A tyrosine on one of the target's helices, with a valine beside it, offers a binder a ring to pack against amid many charged side chains. The target is a zinc finger/thioredoxin putative domain-containing protein from the FCB group of bacteria, and the sequence shown may be just one domain of it. The binder is a helical minibinder of 73 residues. All structures and effects on binding described here come from computation, not measurement.

Target: MIVACPKCGKRYQVPDEKIGDAPRRLRCRNCSEIFTVAPSSTPPPQKPSSEPVEESSTARARRLARVLASDMVVYNKETVDKARREGNLAEVMCAEIDRSWQLWKSRFPEEAVNRSDLFRDALREILAAGSDDFDGWEP

Starting binder: NPLTEEELREIFSEHAEVYRANWDDPKGNRRVADAFIELVSRRKGMPPEEAREYIRKNALFLTRRFMDYLDSQ

Predicted complex (target, then binder):
């Protein structure tokens, strides 16, 4: 069966035999949230009247942060490649990061206050290619 | 030679399909960006490097307008 973390929305395939006939607690490998998965033989509370086509605000905020970081790499390829080698990404890309942050903050003001880690994580994973250039980055 | 409102709507309609199809792929953001360059290049009839430079100069405006488009759907 497929389950989703209620905090971050990351989906996991869990074999039905691992669930058995009793509820199990799982830890999200992405955000460490602990949540319970019920067996498929237990009828879930039925509220399927609406199909979920809307993403959470946090999921949309994370996606935009990743888009902005990817755009920095794609459209500034040579500059980013050089800055990665020289270890000065934060200095070189400061203006683009600030402009991208302002757009992100304007669309997700609550996440900009409470979840700036979503933006910093995008810088680390995508702009810094996993390096620690932005581990201490604050807006 | 800026994009007209009609060109933006047509481009964003096609791009939204690419964007949604790559939502769950960890490497999908690069494909989405590359697809946007190609789409603008095709729609404006300009070489991909010119389209890339146009998008670079207008990146945050285009991103804001695309997010507005998605919210309106």
């Amino acid at each position: 069966m497929i389950v989703a973390c209620p905090k971050c929305g990351k989906r996991y395939q869990v074999p039905d035999e691992k669930i058995g006939d009793a509820p199990r607690r799982l830890r999200c490998r992405n955000c460490s949230e602990i949540f319970t998965v019920a067996p498929s033989s237990t009828p879930p509370p039925q509220k399927p009247s609406s199909e979920p086509v809307e993403e959470s605000s946090t999921a949309r905020a994370r996606r935009l942060a990743r888009v902005l970081a990817s755009d920095m790499v794609v459209y500034n390829k040579e500059t980013v490649d050089k800055a990665r080698r020289e270890g000065n990404l934060a200095e070189v890309m400061c203006a683009e990061i600030d402009r991208s942050w302002q757009l992100w903050k304007s669309r997700f003001p609550e996440e900009a206050v409470n979840r700036s880690d979503l933006f910093r994580d995008a810088l680390r994973e995508i702009l810094a290619a996993g390096s620690d250039d932005f581990d201490g980055w604050e807006p | 030679n800026p994009l007209t409102e009609e060109e933006l709507r047509e481009i964003f309609s096609e791009h939204a399909e690419v964007y949604r199809a790559n939502w769950d792929d960890p490497k999908g953001n690069r494909r989405v960006a590359d697809a946007f360059i190609e789409l603008v290049s095709r729609r404006k009839g300009m070489p991909p490097e010119e389209a890339r430079e146009y998008i670079r100069k207008n990146a945050l405006f285009l991103t804001r307008r695309f997010m507005d488009y998605l919210d309106s759907q």

That tyrosine is target Tyr75. At the start, binder Ile37 on helix 2 and Arg52, Ile55 and Arg56 on helix 3 gather around it. Further along helix 3, the binder meets target Leu64, Leu103 and Arg107, while binder Tyr19 and Trp23 lie against target Arg63. Each step mutates the best design so far and is judged against it.

What does Pro2→Asn do, in the loop at the binder's N-terminus?

Prediction: The mutation is predicted to be neutral. Neither proline nor asparagine keeps a steady contact with the target, so the interface has little to gain or lose. The starting design stays in place.

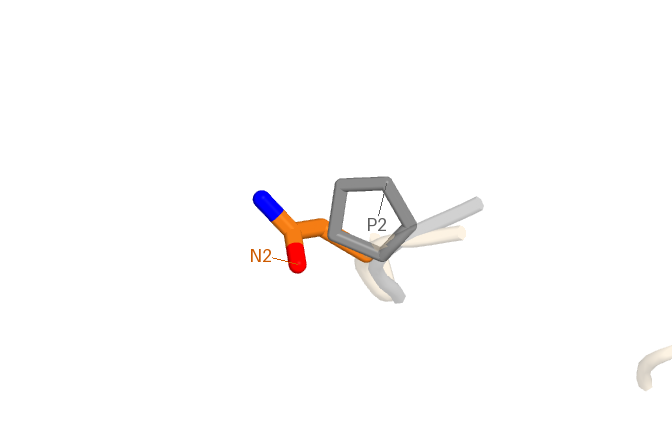
Pro2→Asn, with no target residue close enough to draw; close-ups show the old side chain in gray, the new one in orange and target residues in blue. In every panel, a dashed line is a polar contact in that particular model; a bond that most other predictions lack is treated as absent in the text.

How does the binder fare with Ala33→Phe in helix 2 and Leu60→Pro in helix 3?

Prediction: The pair is predicted to destabilize the complex severely. Ala33 originally rests on target Val74, and Leu60 on target Arg99 and Leu103, but the variant cannot be placed reliably. Proline may disrupt the helix and phenylalanine may crowd the interface, though this step cannot separate the two. Both are dropped.

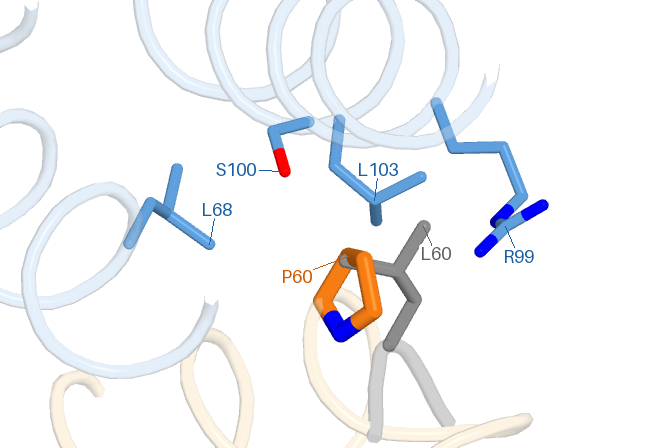
Leu60→Pro with target Leu68, Arg99, Ser100 and Leu103.

What about Tyr19→Glu in helix 1 together with Ile37→Phe in helix 2?

Prediction: This variant is expected to be a far weaker binder. Before the change, Tyr19 lies against target Arg63 and Val67, and Ile37 against target Tyr75; afterward, no dependable binding arrangement emerges. A charge in place of a ring could spoil the first patch, and extra bulk the second. Neither is kept.

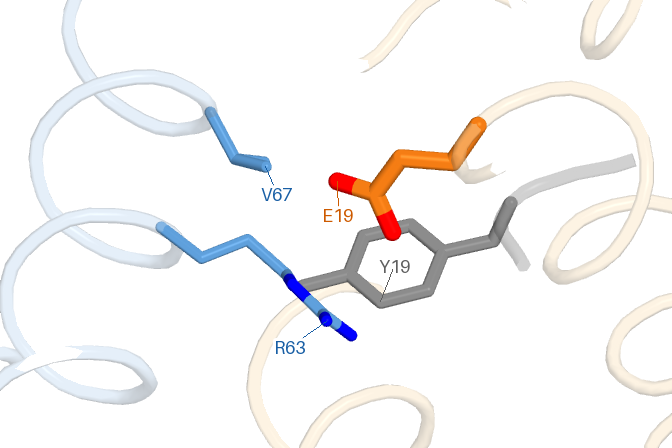
Tyr19→Glu with target Arg63 and Val67.

What follows from Phe36→Asn and Ile37→Val, neighbors on helix 2?

Prediction: Predicted binding is greatly reduced. Phe36 only grazes target Tyr75, whereas Ile37 sits firmly against it, and the variant's position on the target is uncertain. Both mutations remove nonpolar surface, which could weaken the binder's own core as well as its hold on the ring. The pair is discarded.

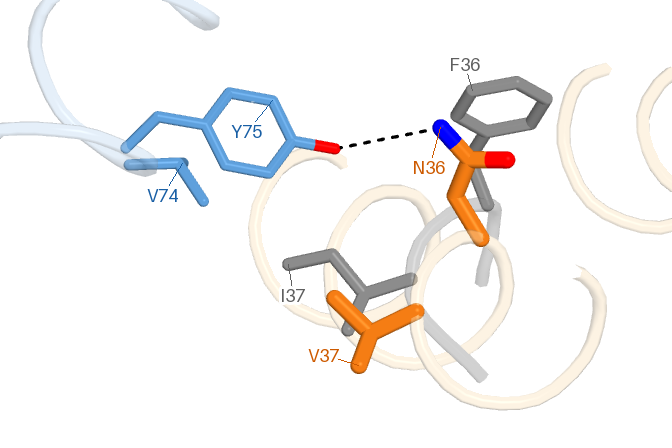
Phe36→Asn and Ile37→Val with target Val74 and Tyr75.

Does Arg30→Asn, in helix 2, make a difference?

Prediction: Predicted binding is essentially unchanged. The arginine just brushes target Ser70 and Val74, while the asparagine forms a hydrogen bond to Ser70. Such a bond may gain little over those both groups can make with water. Arg30 stays for now.

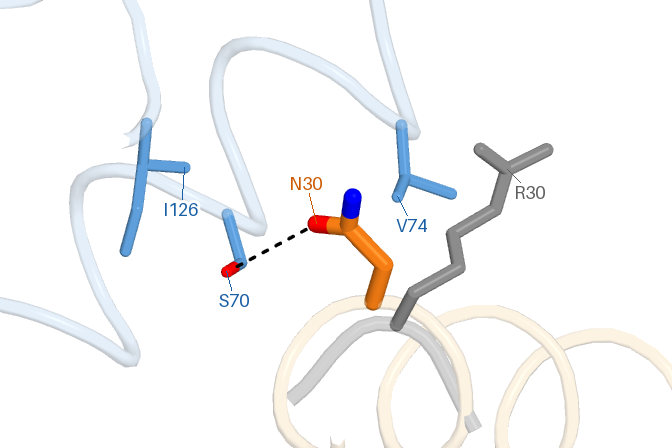
Arg30→Asn with target Ser70, Val74 and Ile126.

What happens with Arg56→Phe and Leu60→Tyr, one turn apart on helix 3?

Prediction: Together they are predicted to be strongly deleterious. Arg56 lies along target Tyr75 and Leu60 meets target Arg99 and Leu103, but with the two rings installed there is no trustworthy model of the complex. Broad, stiff side chains may not fit where these more pliable ones do. Neither is adopted.

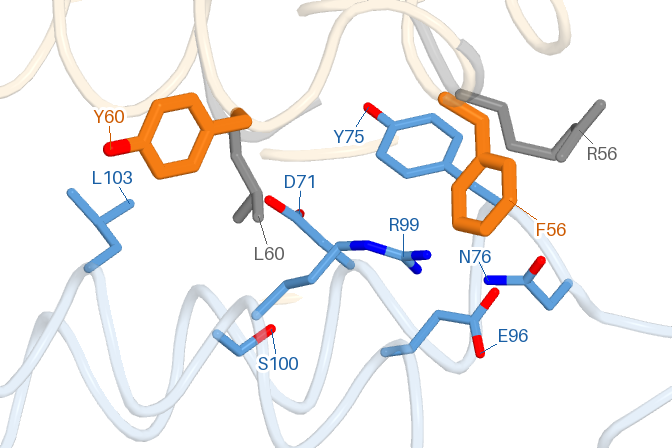
Arg56→Phe and Leu60→Tyr, superimposed on the earlier design's pose, with target residues including Tyr75, Arg99 and Leu103.

And Arg56→Tyr on its own?

Prediction: This mutation is predicted to diminish binding sharply. The arginine's contact with target Tyr75 gives way to a complex too uncertain to interpret. Both variants with a ring at position 56 fare badly, suggesting that arginine's flexibility or charge matters here. Arg56 is retained.

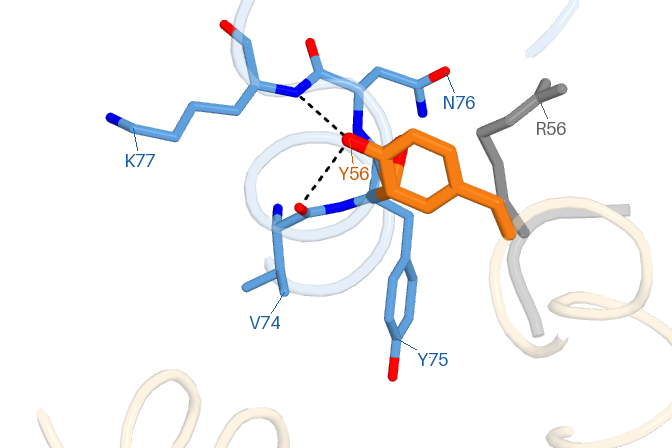
Arg56→Tyr with target Val74, Tyr75, Asn76 and Lys77.

How does Arg52→Ser, earlier in helix 3, affect the complex?

Prediction: It is predicted to destabilize the complex. Arg52 both leans on target Tyr75 and donates a hydrogen bond to the backbone of target Val74. Serine is left with a glancing contact to the ring, probably because it is too short to reach this patch properly. The arginine stays.

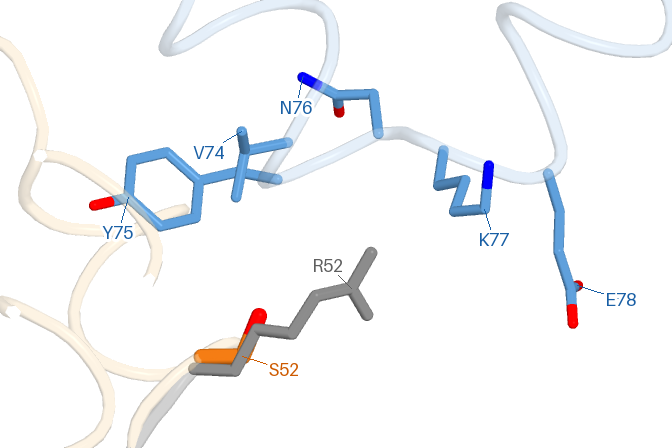
Arg52→Ser with target Val74, Tyr75, Asn76, Lys77 and Glu78.

What comes of Ala33→Leu in helix 2 with Ile55→Val in helix 3?

Prediction: A weaker binder is expected. Leu33 adds target Tyr75 to alanine's contact with target Val74, and Val55 still touches Tyr75 as isoleucine does. However, binder Ile37 loses the ring and Arg52 loses its hydrogen bond to Val74. The leucine may push its neighbors off the target, although the smaller valine could also contribute. Both are set aside.

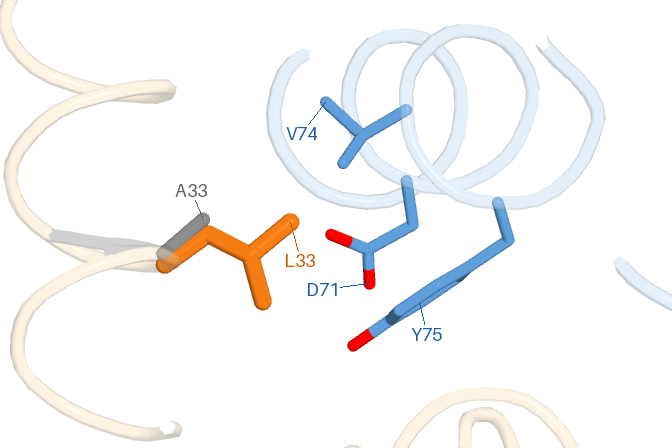
Ala33→Leu, with the old binder superimposed on the new pose, beside target Asp71, Val74 and Tyr75.

What is the effect of Met67→Ile, toward the end of helix 3?

Prediction: Predicted binding is reduced. Both side chains contact target Leu64 and Arg107, but with isoleucine the hydrogen bond from this residue's backbone to Arg107 disappears. Isoleucine branches close to the backbone and may settle less easily here than slender methionine. Met67 remains.

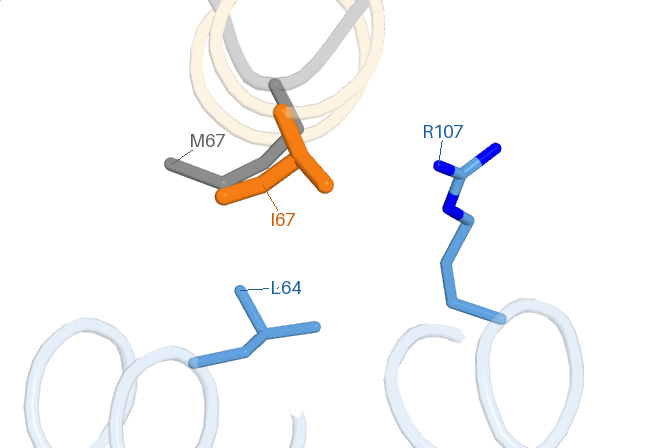
Met67→Ile with target Leu64 and Arg107.

What does Arg64→Ser do in helix 3?

Prediction: It is predicted to boost binding. The arginine rests on target Leu103, whereas serine only skims Leu103 and target Arg107, so the contacts alone do not explain the gain. One possibility is that it removes an unfavorable positive charge near Arg107. Ser64 is carried forward in the best design so far.

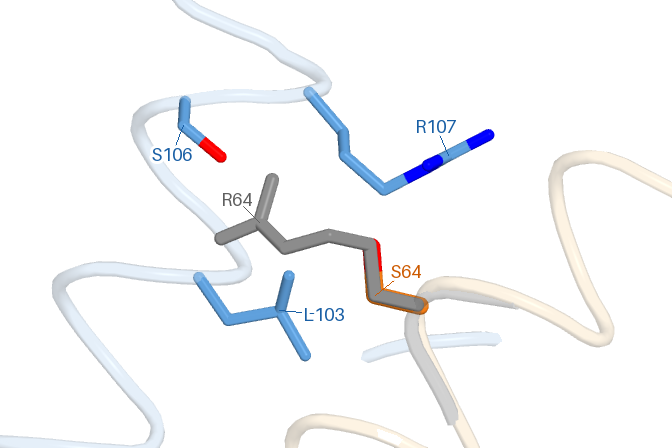
Arg64→Ser with target Leu103, Ser106 and Arg107.

What about Thr63→Arg, next door on the same helix?

Prediction: This mutation is predicted to be beneficial. Threonine contacts just target Leu103. Arginine stretches across target Leu64, Val67 and Leu103 and forms a salt bridge with target Asp71. Its hydrocarbon stem and charged tip seem well matched to a nonpolar patch bordered by an acid.

Elsewhere, binder Met67 recovers its backbone hydrogen bond to target Arg107, absent from the preceding model, while binder Tyr19, Arg52 and Leu60 lose their packing against target Arg63, Tyr75 and Leu103, respectively. Binder Arg63 is kept alongside Ser64.

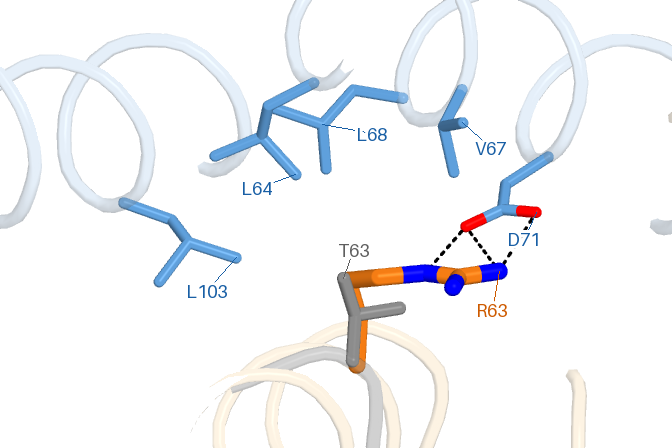
Thr63→Arg with target Leu64, Val67, Leu68, Asp71 and Leu103.

How do Trp23→Leu, in the loop after helix 1, and Arg30→Val, in helix 2, fare together?

Prediction: Predicted binding is improved. Leucine preserves tryptophan's contact with target Arg63, and valine reaches target Val74, where Arg30 by now has no lasting partner. Binder Arg52 trades its hydrogen bond to Val74 for packing against target Tyr75, and the backbone hydrogen bond to target Arg107 shifts from binder Met67 to Ser64. The new nonpolar contact may help, but neither mutation can be credited alone. Both are carried forward.

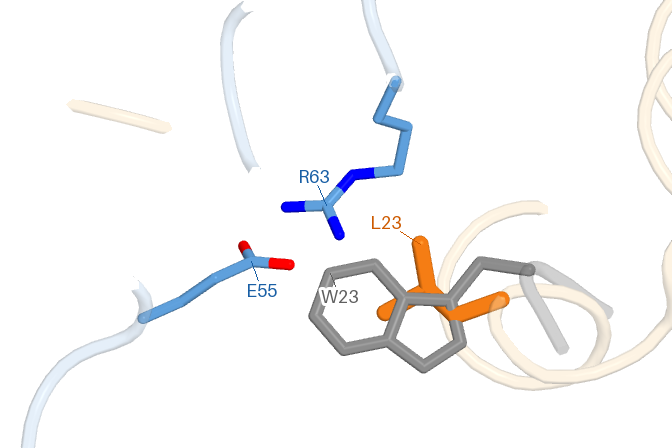
Trp23→Leu with target Glu55 and Arg63.

Does Arg31→Lys, in helix 2, change anything?

Prediction: It is predicted to be neutral. Neither side chain engages the target consistently, and the positive charge is conserved. The design keeps Arg31.

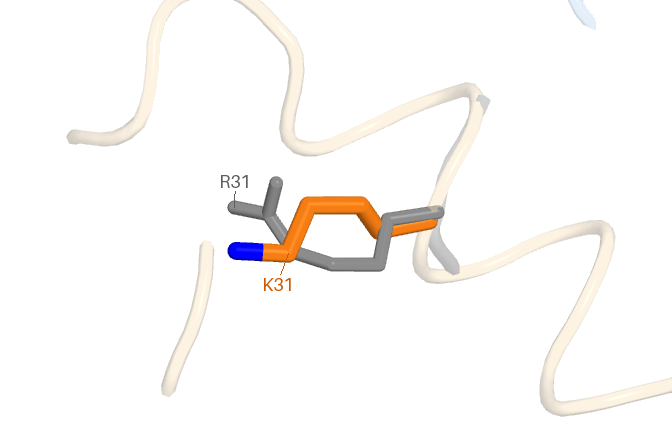
Arg31→Lys, with no target residue near enough to be drawn.

What follows from Arg52→Lys and Arg63→Ala, both in the binder's helix 3?

Prediction: The pair is predicted to diminish binding greatly. Lysine still lies against target Tyr75, but alanine gives up the salt bridge to target Asp71 and the firm contacts with target Val67 and Leu103, merely brushing the patch. Binder Tyr19, Leu60 and Leu70 gain contacts, while Asn29, Val30 and Arg56 each lose one. Given step 12, the alanine is the likelier cause, although the lysine is not tested alone. Both arginines stay.

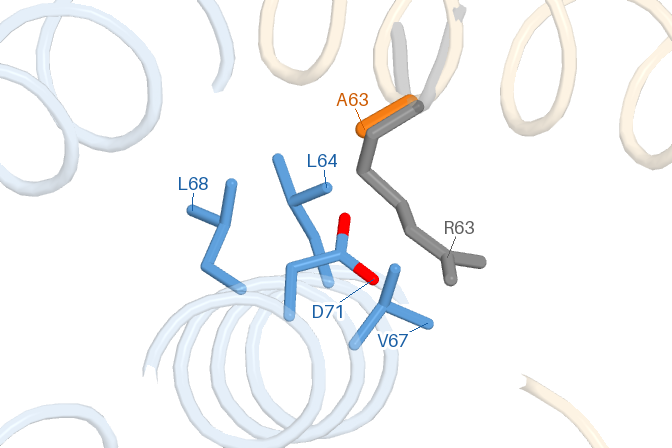
Arg63→Ala, with the old binder superimposed on the new pose, beside target Leu64, Val67, Leu68 and Asp71.

What does Ala33→Phe do by itself in helix 2?

Prediction: The variant is expected to be a weaker binder. Phenylalanine touches target Val74 and Tyr75, as alanine already does in this design. Binder Asn29 exchanges its contact with target Val67 for a hydrogen bond to target Ser70, and Ala59 and Ser64 gain contacts, but Val30 leaves Val74 and Ile37 leaves Tyr75. Ile37 also loses the ring in the Leu33 variant, suggesting that bulk here holds helix 2 away from the target. Ala33 is retained.

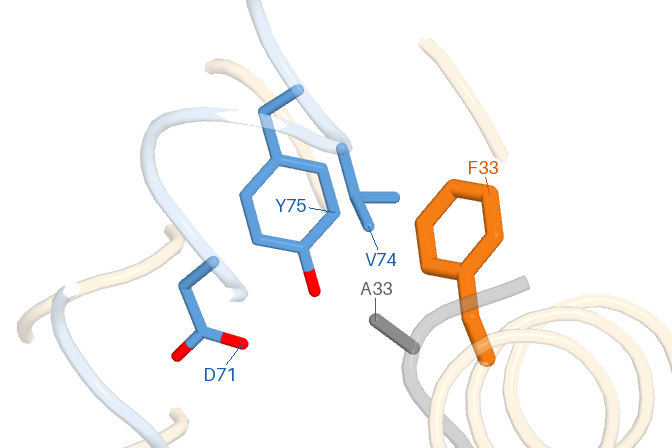
Ala33→Phe with target Asp71, Val74 and Tyr75.

How does Asn29→Pro, near the start of helix 2, play out?

Prediction: It is predicted to stabilize the complex. Asparagine contacts target Val67, and proline covers both Val67 and target Arg66. The backbone of binder Pro26 also gains a hydrogen bond to Arg66. Proline is often tolerated in a helix's first turn, and here it may steady the adjoining loop while adding nonpolar surface. The gain comes even though binder Val30 loses target Val74 and binder Glu49 approaches the like-charged target Glu78. Pro29 joins the best design so far.

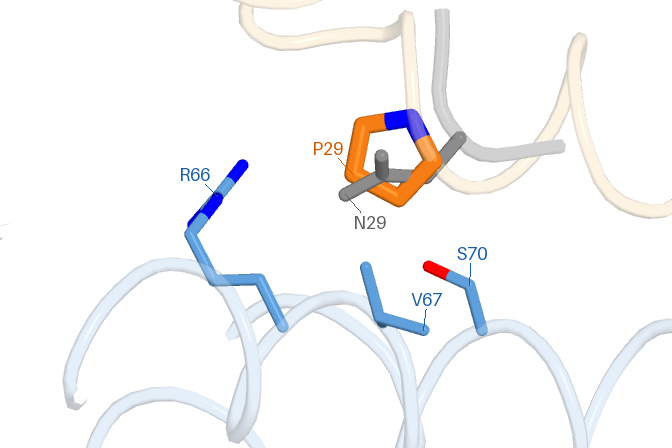
Asn29→Pro with target Arg66, Val67 and Ser70.

What about Ala59→Lys, in the middle of helix 3?

Prediction: This mutation is predicted to be highly deleterious. Alanine scarcely reaches target Tyr75, while lysine contacts target Asp71 and Tyr75 and forms a salt bridge with target Glu96. Two hydrogen bonds return elsewhere and the Glu49 repulsion eases, though binder Ala33 loses Tyr75 and Arg56 loses target Asn76. These contacts do not account for so large a drop; crowding, or the cost of partly burying a charge, may be responsible. Ala59 stays.

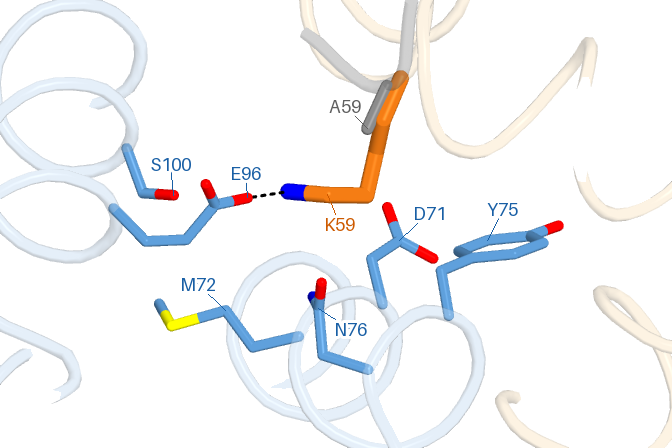
Ala59→Lys with target residues including Asp71, Tyr75 and Glu96.

What is the effect of Asp68→Glu, late in helix 3?

Prediction: Predicted binding is about the same. Aspartate forms a salt bridge with target Arg107, whereas the longer glutamate makes only slight contact, and binder Ser64 loses its backbone hydrogen bond to that arginine. Binder Asp71 also pairs with Arg107, which may cushion the loss. Asp68 is left in place.

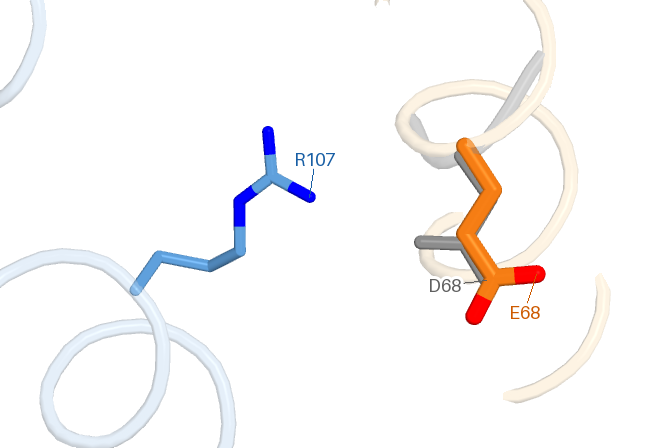
Asp68→Glu with target Arg107.

The best design overall comes from step 17 and carries Trp23→Leu, Asn29→Pro, Arg30→Val, Thr63→Arg and Arg64→Ser. It is expected to be a far stronger binder than the starting design, and its interface is modelled with confidence.

Final binder: NPLTEEELREIFSEHAEVYRANLDDPKGPVRVADAFIELVSRRKGMPPEEAREYIRKNALFLRSRFMDYLDSQ

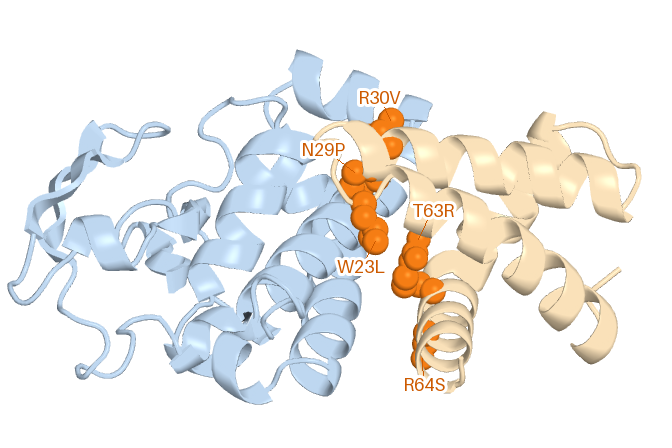
The whole final complex, with the target in pale blue, the binder in pale orange and the side chains that differ from the start as orange spheres.

What, then, does this target want from a binder?

Around target Val74 and Tyr75, the predictions favor a close fit: small alanine at binder positions 33 and 59, isoleucine at 37 and 55, and long, flexible arginine at 52 and 56. In the final model, Arg52 also forms a salt bridge with target Glu78. The evidence for the isoleucines is less direct, since they change only in paired mutations.

Further along helix 3, the predictions favor arginine at binder position 63, lying across target Val67 and Leu103 and pairing with target Asp71. Binder Leu60 covers target Arg99 and Ser100. Target Arg107 is met by binder Ser64, Met67 and the acids at 68 and 71, with either aspartate or glutamate tolerated at 68. At the other edge, binder Pro29 suits target Arg66 and Val67, and Leu23 keeps contact with target Arg63.

The predictions argue against bulk at binder position 33, a ring at 56, lysine at 59, serine at 52, arginine at 64 and isoleucine at 67. Proline or tyrosine at 60 is suspect too, though neither is tested alone. An added hydrogen bond or salt bridge does not guarantee better predicted binding, especially if the new side chain unsettles the packing around target Tyr75.